# Designing a minibinder against a TrmB-family domain

A protein surface that mixes positive charges with exposed nonpolar groups poses a double problem. Its arginines and lysines are well solvated, so a binder must compensate for any water it strips from them, while the nonpolar groups between them call for a close fit in shape. The target here, a transcription regulator TrmB N-terminal domain-containing protein from Sulfolobaceae, presents such a surface across a helix and the neighboring strands.

Target sequence: MEREFLERFTLSELILVLLSKQCMTLEELEEKTGTKKNVLLVYLTRLSKRGLITRKWRKIAGIKVREYCLKYRDELA

Starting minibinder, 81 residues: NPLLLAFQIAIVIPRIMRIARQLVRERGLSPEAIRKVLGFIAKMDHASVVGFSDMDLRDLVEFYVDEAEDEVEEEEKERNQ

Co-folded model of the target and the binder:
């Protein structure tokens, strides 16, 4: 029973589920997944190479911060 | 074990630098982009990556290369405006 639950989601799938809800910063992803930033960066790079996510800027108090978004049929910049 | 961690960090840094040199050559990075990549590597949490495979390290360094290229491009746009 626990084995089936533990086999349901990879880290890649968890990231995609989280990003389906909203774009997120690396810090937000670290908080939601409990995964270290450098591990997340490896997975985000792989997802980006597969064309599943994209990198954008978010402005927080006039400062640009990198965020990651699910890539879908958003054909306008 | 702090001595073991220090040894592991000493081993992982040359691996990171070797991968960085390969990507610099493969991508033909500008001197400004190279400087940014080296800065990212110097600031990274080396302890968090001591267990990474070469494939994982390459993907991580590739992220830093992509970020460095983005920053150089942004700075060039600002200079040309």
């Amino acid at each position: 029973m626990e084995r089936e639950f533990l086999e349901r989601f990879t880290l890649s799938e968890l990231i995609l589920v989280l990003l389906s809800k909203q774009c997120m910063t690396l810090e937000e992803l670290e908080e939601k997944t409990g995964t270290k930033k450098n591990v997340l960066l490896v997975y985000l790079t792989r997802l980006s190479k597969r064309g599943l996510i994209t990198r954008k800027w978010r402005k927080i108090a006039g400062i640009k911060v990198r965020e990651y978004c699910l890539k879908y049929r958003d054909e306008l910049a | 074990n702090p001595l073991l961690l220090a040894f592991q960090i000493a081993i992982v840094i040359p691996r990171i630098m070797r991968i960085a040199r390969q990507l610099v050559r493969e991508r033909g990075l500008s001197p400004e982009a190279i400087r940014k990549v080296l800065g990212f590597i110097a600031k990274m949490d080396h302890a968090s990556v001591v267990g990474f495979s070469d494939m994982d390290l390459r993907d991580l360094v590739e992220f830093y290369v992509d970020e460095a290229e983005d920053e150089v491009e942004e700075e060039e746009k600002e200079r040309n405006q």

Every structure and outcome described here is computed, and none is measured. The target's helix contributes N38, V39, L41, V42, T45, R46 and K49 to the site, and its strands contribute R55, W57, K64, R66 and Y68. The binder faces them with a loop and its third helix. Below, target residues are labeled as such, and all others belong to the binder. Each step is made on, and compared with, the parent sequence, meaning the best design so far. A replacement is carried forward only where stated.

1. D56N removes a charge from helix 3, where D56 rests against target V42 and forms a salt bridge with target R46. Predicted binding is essentially unchanged. N56 keeps the valine contact and hydrogen-bonds to the arginine, although the backbone of D45 loses its hydrogen bond to target N38. A neutral polar group can apparently stand in for this carboxylate.

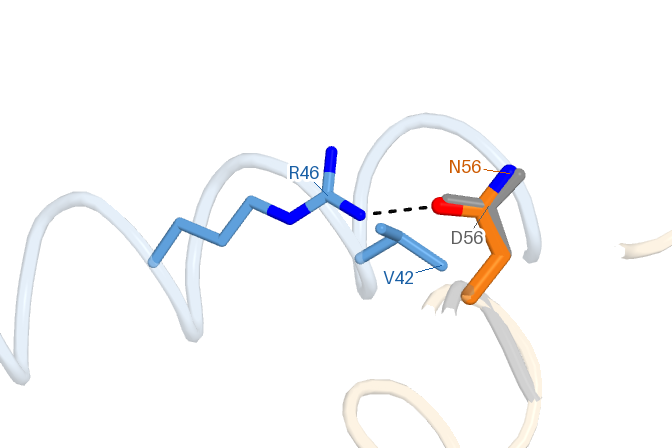
D56N beside target V42 and R46, with the old side chain in gray, the new one in orange and target residues in blue. Only one of the repeated predictions is pictured each time, with dashes for its possible hydrogen bonds; the description keeps to bonds found in a majority of the models.

2. F52Y/D66N alters a loop phenylalanine that covers target N38, V39 and V42, along with a helix 3 aspartate that grazes target R55. The pair is computed to be unfavorable. The model finds no reliable bound arrangement, and this step alone cannot assign the loss to either replacement.

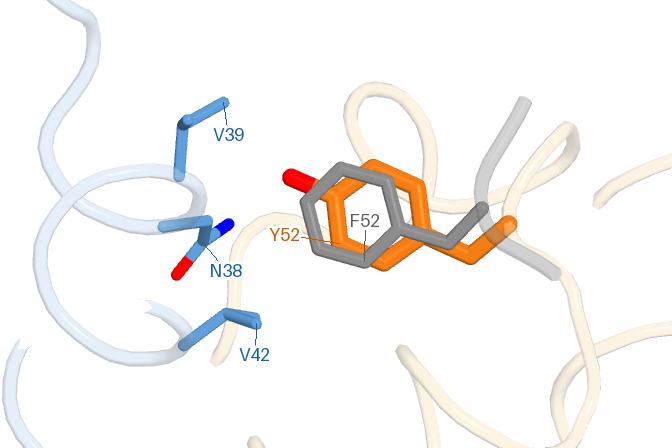
F52Y with target N38, V39 and V42.

3. D59Y puts an aromatic ring in place of a helix 3 aspartate that lies against target R46 and pairs with the charges of target R46 and K49. The model registers neither gain nor loss. Y59 spreads over target V42, T45, R46 and K49 and makes a backbone hydrogen bond with target T45, while Y64 loses its hydrogen bond to target N38. Broader packing may offset the missing polar interactions.

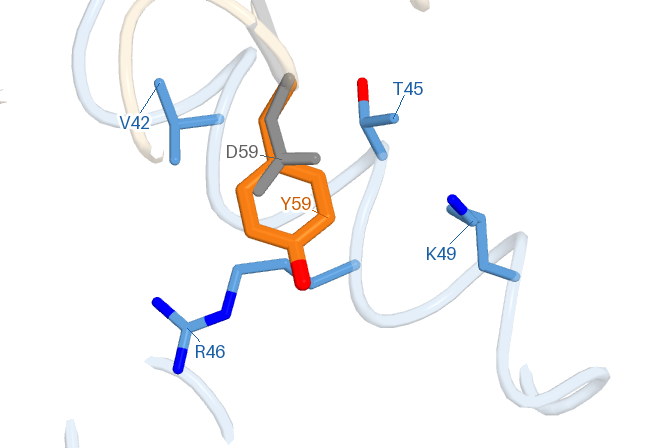
D59Y among target V42, T45, R46 and K49.

4. D56E/L60M lengthens the acid beside target V42 and R46 and replaces the helix 3 leucine that sits on target N38 and L41. The computed effect is neutral. E56 touches target V42 but forms no salt bridge, M60 only skims target N38, L41 and V42, and D59 gains contact with that valine. Keeping one position polar and the other nonpolar may be enough to preserve the fit.

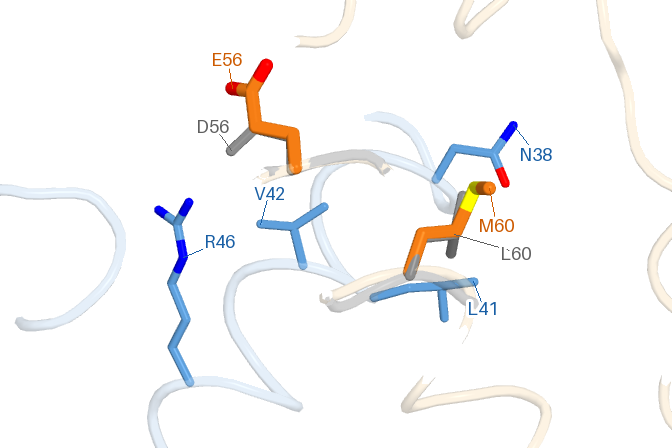
L60M and D56E with target N38, L41, V42 and R46.

5. D66N, now alone, neutralizes the aspartate at the fringe of target R55. It is predicted to improve binding, and this variant becomes the parent sequence. N66 remains just as marginal a contact, and D59 now leans on target V42, so the contacts offer little explanation. The result does suggest that F52Y caused the loss in step 2.

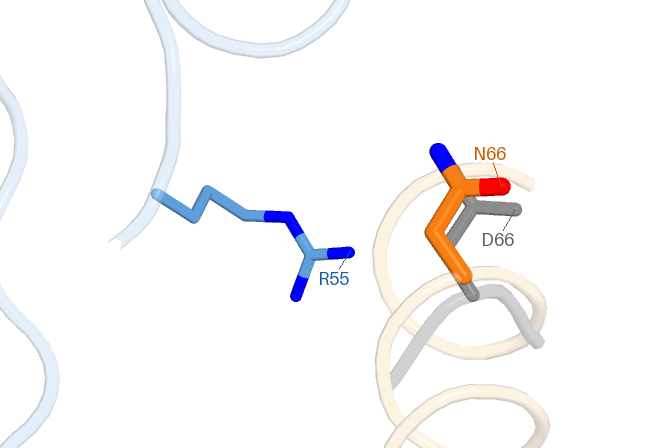
D66N near target R55.

6. D56V places a branched nonpolar side chain where aspartate meets target V42 and R46. The result is a large predicted loss. V56 retains only the valine contact. F52 and D59 both withdraw from target V42, and D59 also from target T45, although E78 gains a salt bridge to target K64. Since steps 1 and 4 give up the ion pair at little cost, the likelier causes are lost polarity and valine's poor fit in a helix.

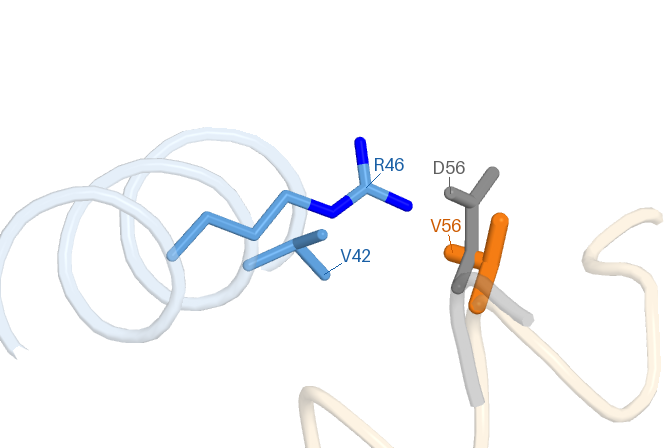
D56V with target V42 and R46.

7. F52H substitutes a smaller, more polar ring for the phenyl group lying over target N38, V39 and V42. This variant is much less likely to bind, by the model, and has no dependable docked structure. Together with step 2, it suggests that the target's valines prefer a wholly nonpolar ring.

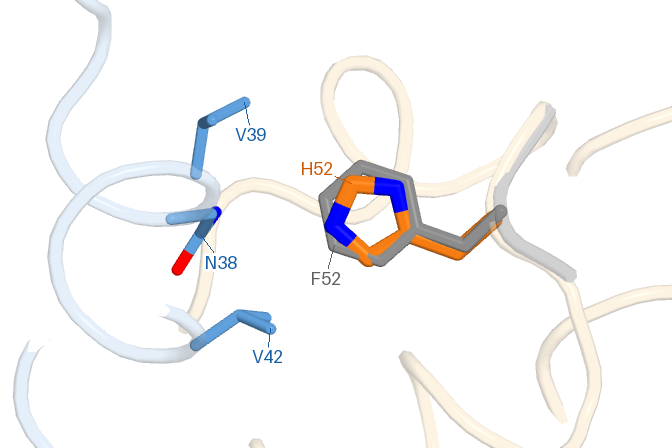
F52H beside target N38, V39 and V42.

8. L60N exchanges the leucine on target N38 and L41 for an amide of similar size. It is predicted to weaken binding. N60 hydrogen-bonds to target N38, including its backbone, but leaves target L41. Farther along, D70 settles against target R66, and E74 and E78 reach target K64. These additions probably fail to repay the cost of desolvating an amide next to a leucine.

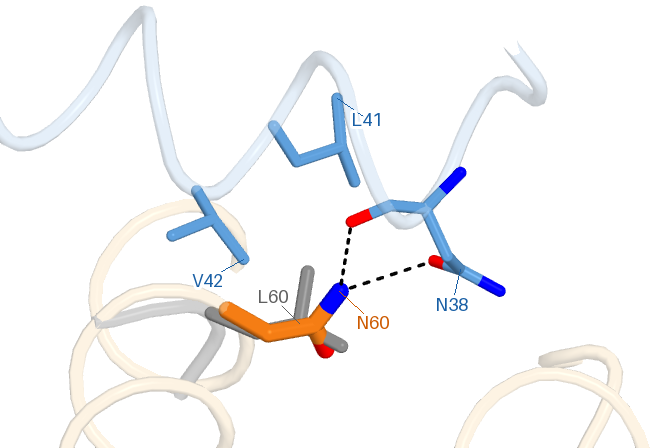
L60N with target N38, L41 and V42.

9. D70Y replaces the helix 3 aspartate that forms salt bridges with target R55 and R66 on the strands. It is computed to be strongly unfavorable. Y70 lies against target R55, W57 and R66, while D56 loses touch with target V42 and D59 with target T45. Here, unlike at position 59, aromatic packing seems a poor substitute for charge pairing.

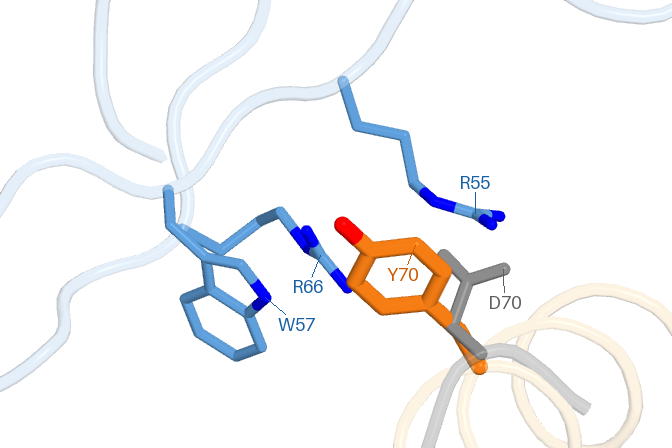
D70Y among target R55, W57 and R66.

10. D70L puts an aliphatic side chain in place of the same partner of target R55 and R66. It is predicted to impair binding severely. L70 hardly reaches either arginine, and D59 no longer rests on target R46, though E74 gains a hydrogen bond to target W57. The missing carboxylate, shared with step 9, is the probable cause.

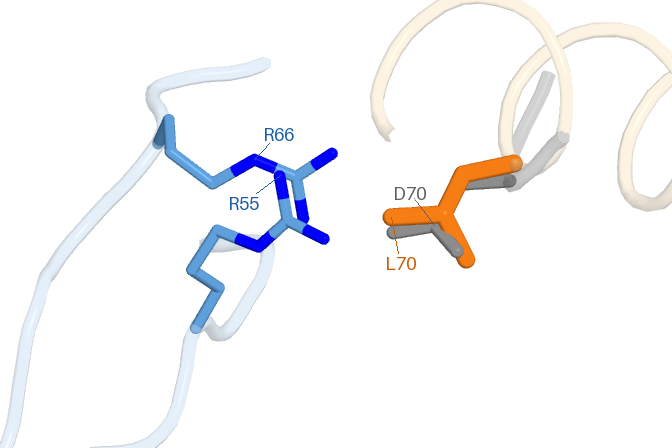
D70L with target R55 and R66.

11. F63Y adds a hydroxyl to the helix 3 ring that contacts target L41. Predicted binding stays about level. Y63 keeps that contact and hydrogen-bonds to target Y68. The new bond may be worth little more than the bonds to water that it displaces.

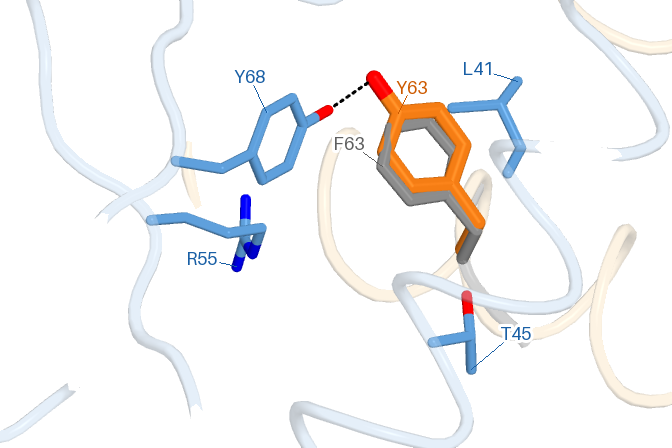
F63Y with target L41, T45, R55 and Y68.

12. D56F/F63T introduces a ring where aspartate engages target V42 and R46, and removes the ring next to target L41. The model predicts a large loss and cannot place the binder with confidence. A nonpolar residue at 56 recalls step 6, but the two replacements are not separated, so either could be responsible.

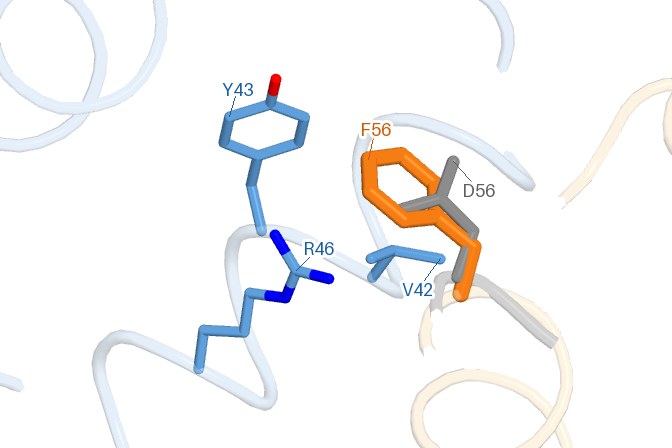
D56F near target V42, Y43 and R46.

13. E67D shortens by one methylene the helix 3 glutamate that pairs with target R55 and R66. The variant is less likely to bind, by the model. D67 preserves both salt bridges, and E78 adds one to target K64, so the contacts do not account for the loss. The longer side chain may simply reach the arginines with better geometry.

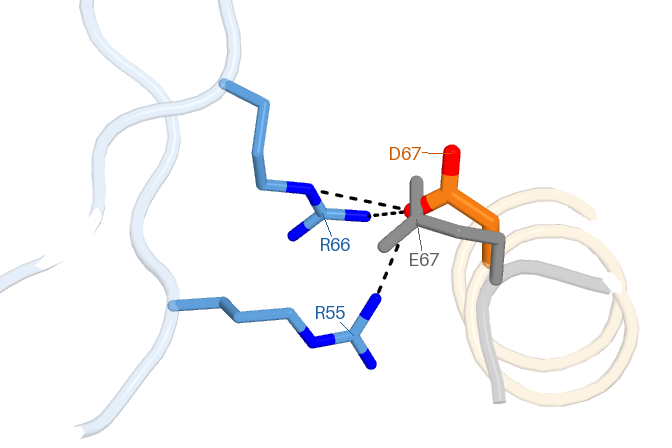
E67D beside target R55 and R66.

14. L60I/D70E changes the branching of the leucine on target N38 and L41 and lengthens the acid facing target R55 and R66. The combination is predicted to weaken binding greatly, and no trustworthy complex emerges. Both replacements conserve chemical class, which suggests that shape or reach matters at one position or both.

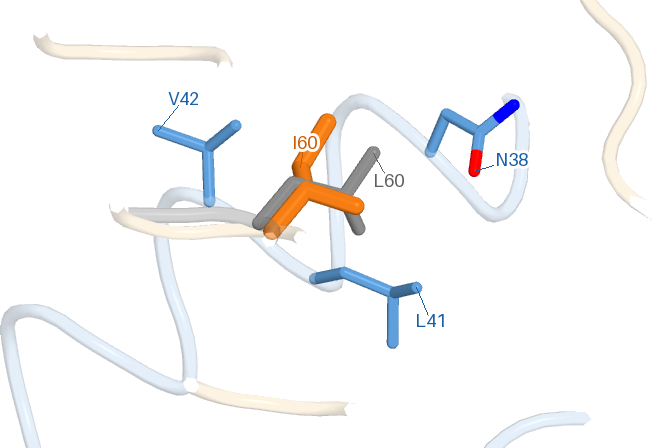
L60I with target N38, L41 and V42.

15. E62N puts a shorter, neutral amide in place of the helix 3 glutamate that lies along target T45 and pairs with target K49. It is computed to be highly unfavorable. N62 makes only glancing contact with either residue, so lost charge, lost length or both probably explain the result.

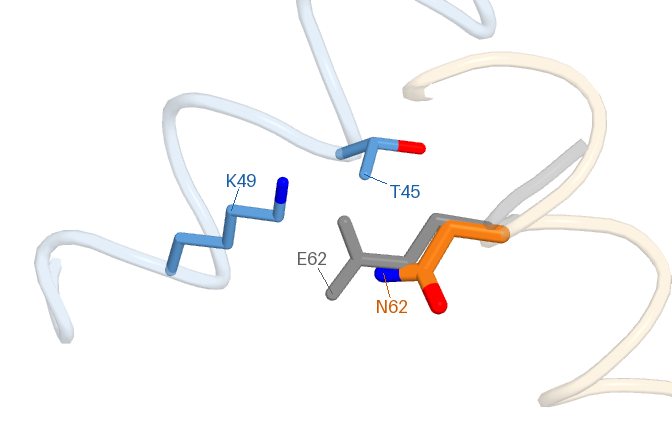
E62N near target T45 and K49.

16. A10P/A42K changes alanines in binder helices 1 and 2, neither of which is in sustained contact with the target. The pair gives a predicted gain and enters the parent sequence. The new residues make no lasting target contact either, leaving the gain unexplained. Proline tends to bend or break a helix, so an indirect effect on the fold is possible, but neither replacement can be credited alone.

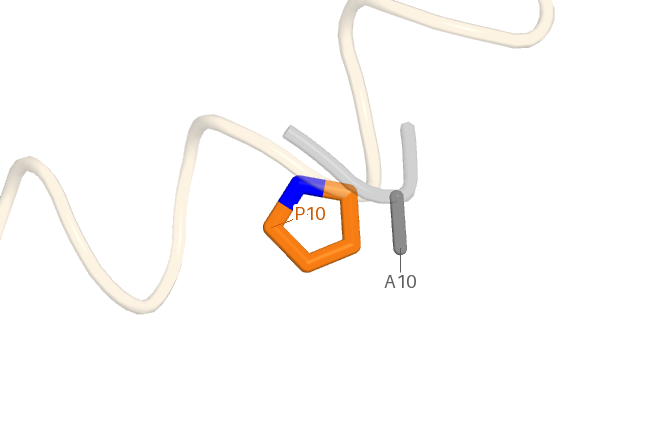
A10P, with no target residue near enough to be drawn.

17. F63D replaces the ring against target L41 with a small acid. It is predicted to strengthen binding and joins the parent sequence. D63 still touches target L41, and E67 now lies against target R66. The ring is evidently dispensable in this background. Added negative charge may suit the nearby target arginines, although D63 forms no salt bridge in this model.

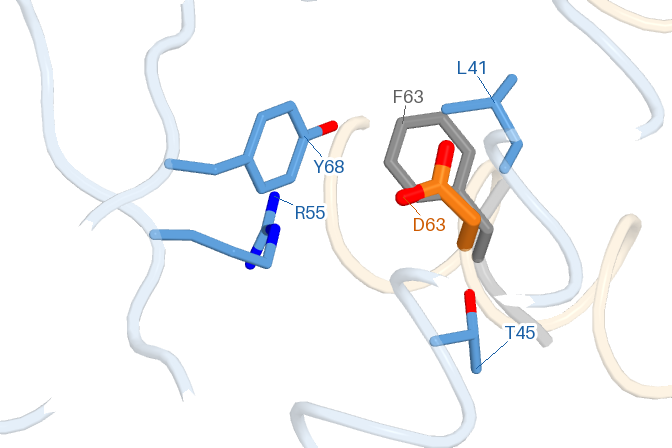
F63D with target L41, T45, R55 and Y68.

18. D70W installs an indole where aspartate bridges target R55 and R66. A large predicted loss follows. W70 lies against target W57 and K64 instead, D63 takes up salt bridges to both arginines, and E67 touches target W57. Meanwhile D59, E62 and E74 lose their packing against target R46, K49 and W57, respectively. As in steps 9 and 10, an acid seems to be needed at position 70 itself.

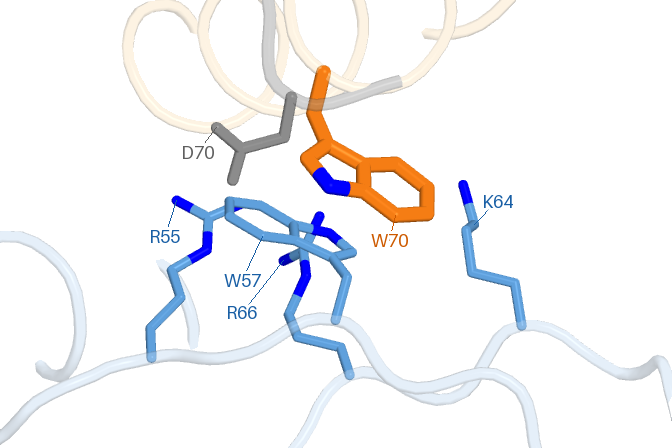
D70W among target R55, W57, K64 and R66.

The best design overall is that of step 17, carrying A10P/A42K/F63D/D66N. By the model it is far more likely to bind than the starting design, and its interface is predicted with confidence.

Final sequence: NPLLLAFQIPIVIPRIMRIARQLVRERGLSPEAIRKVLGFIKKMDHASVVGFSDMDLRDLVEDYVNEAEDEVEEEEKERNQ

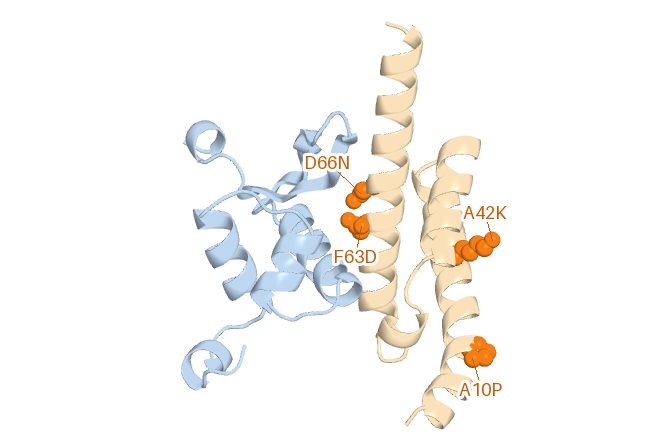
The final complex, with the target in pale blue, the binder in pale orange and side chains that differ from the start as orange spheres.

Against this target, the predictions favor an acidic helix face next to a compact nonpolar patch. The clearest preferences are for aspartate at 70 and glutamate at 67, facing target R55 and R66, and for glutamate at 62, facing target T45 and K49. The patch is best served by phenylalanine at 52, over target V39 and V42, and a nonpolar residue such as leucine at 60, against target L41. In the final model, S48 and Y64 also hydrogen-bond to target N38, and E74 meets target W57 and K64.

Other positions allow more freedom. Position 56 appears to need polarity but not charge, 59 accepts aspartate or tyrosine, 63 favors aspartate over phenylalanine, and 66 favors asparagine over aspartate. The predictions argue against hydrophobic side chains at 56 or 70, more polar ones at 52 or 60, and shorter ones at 62 or 67, even when the replacement brings new contacts.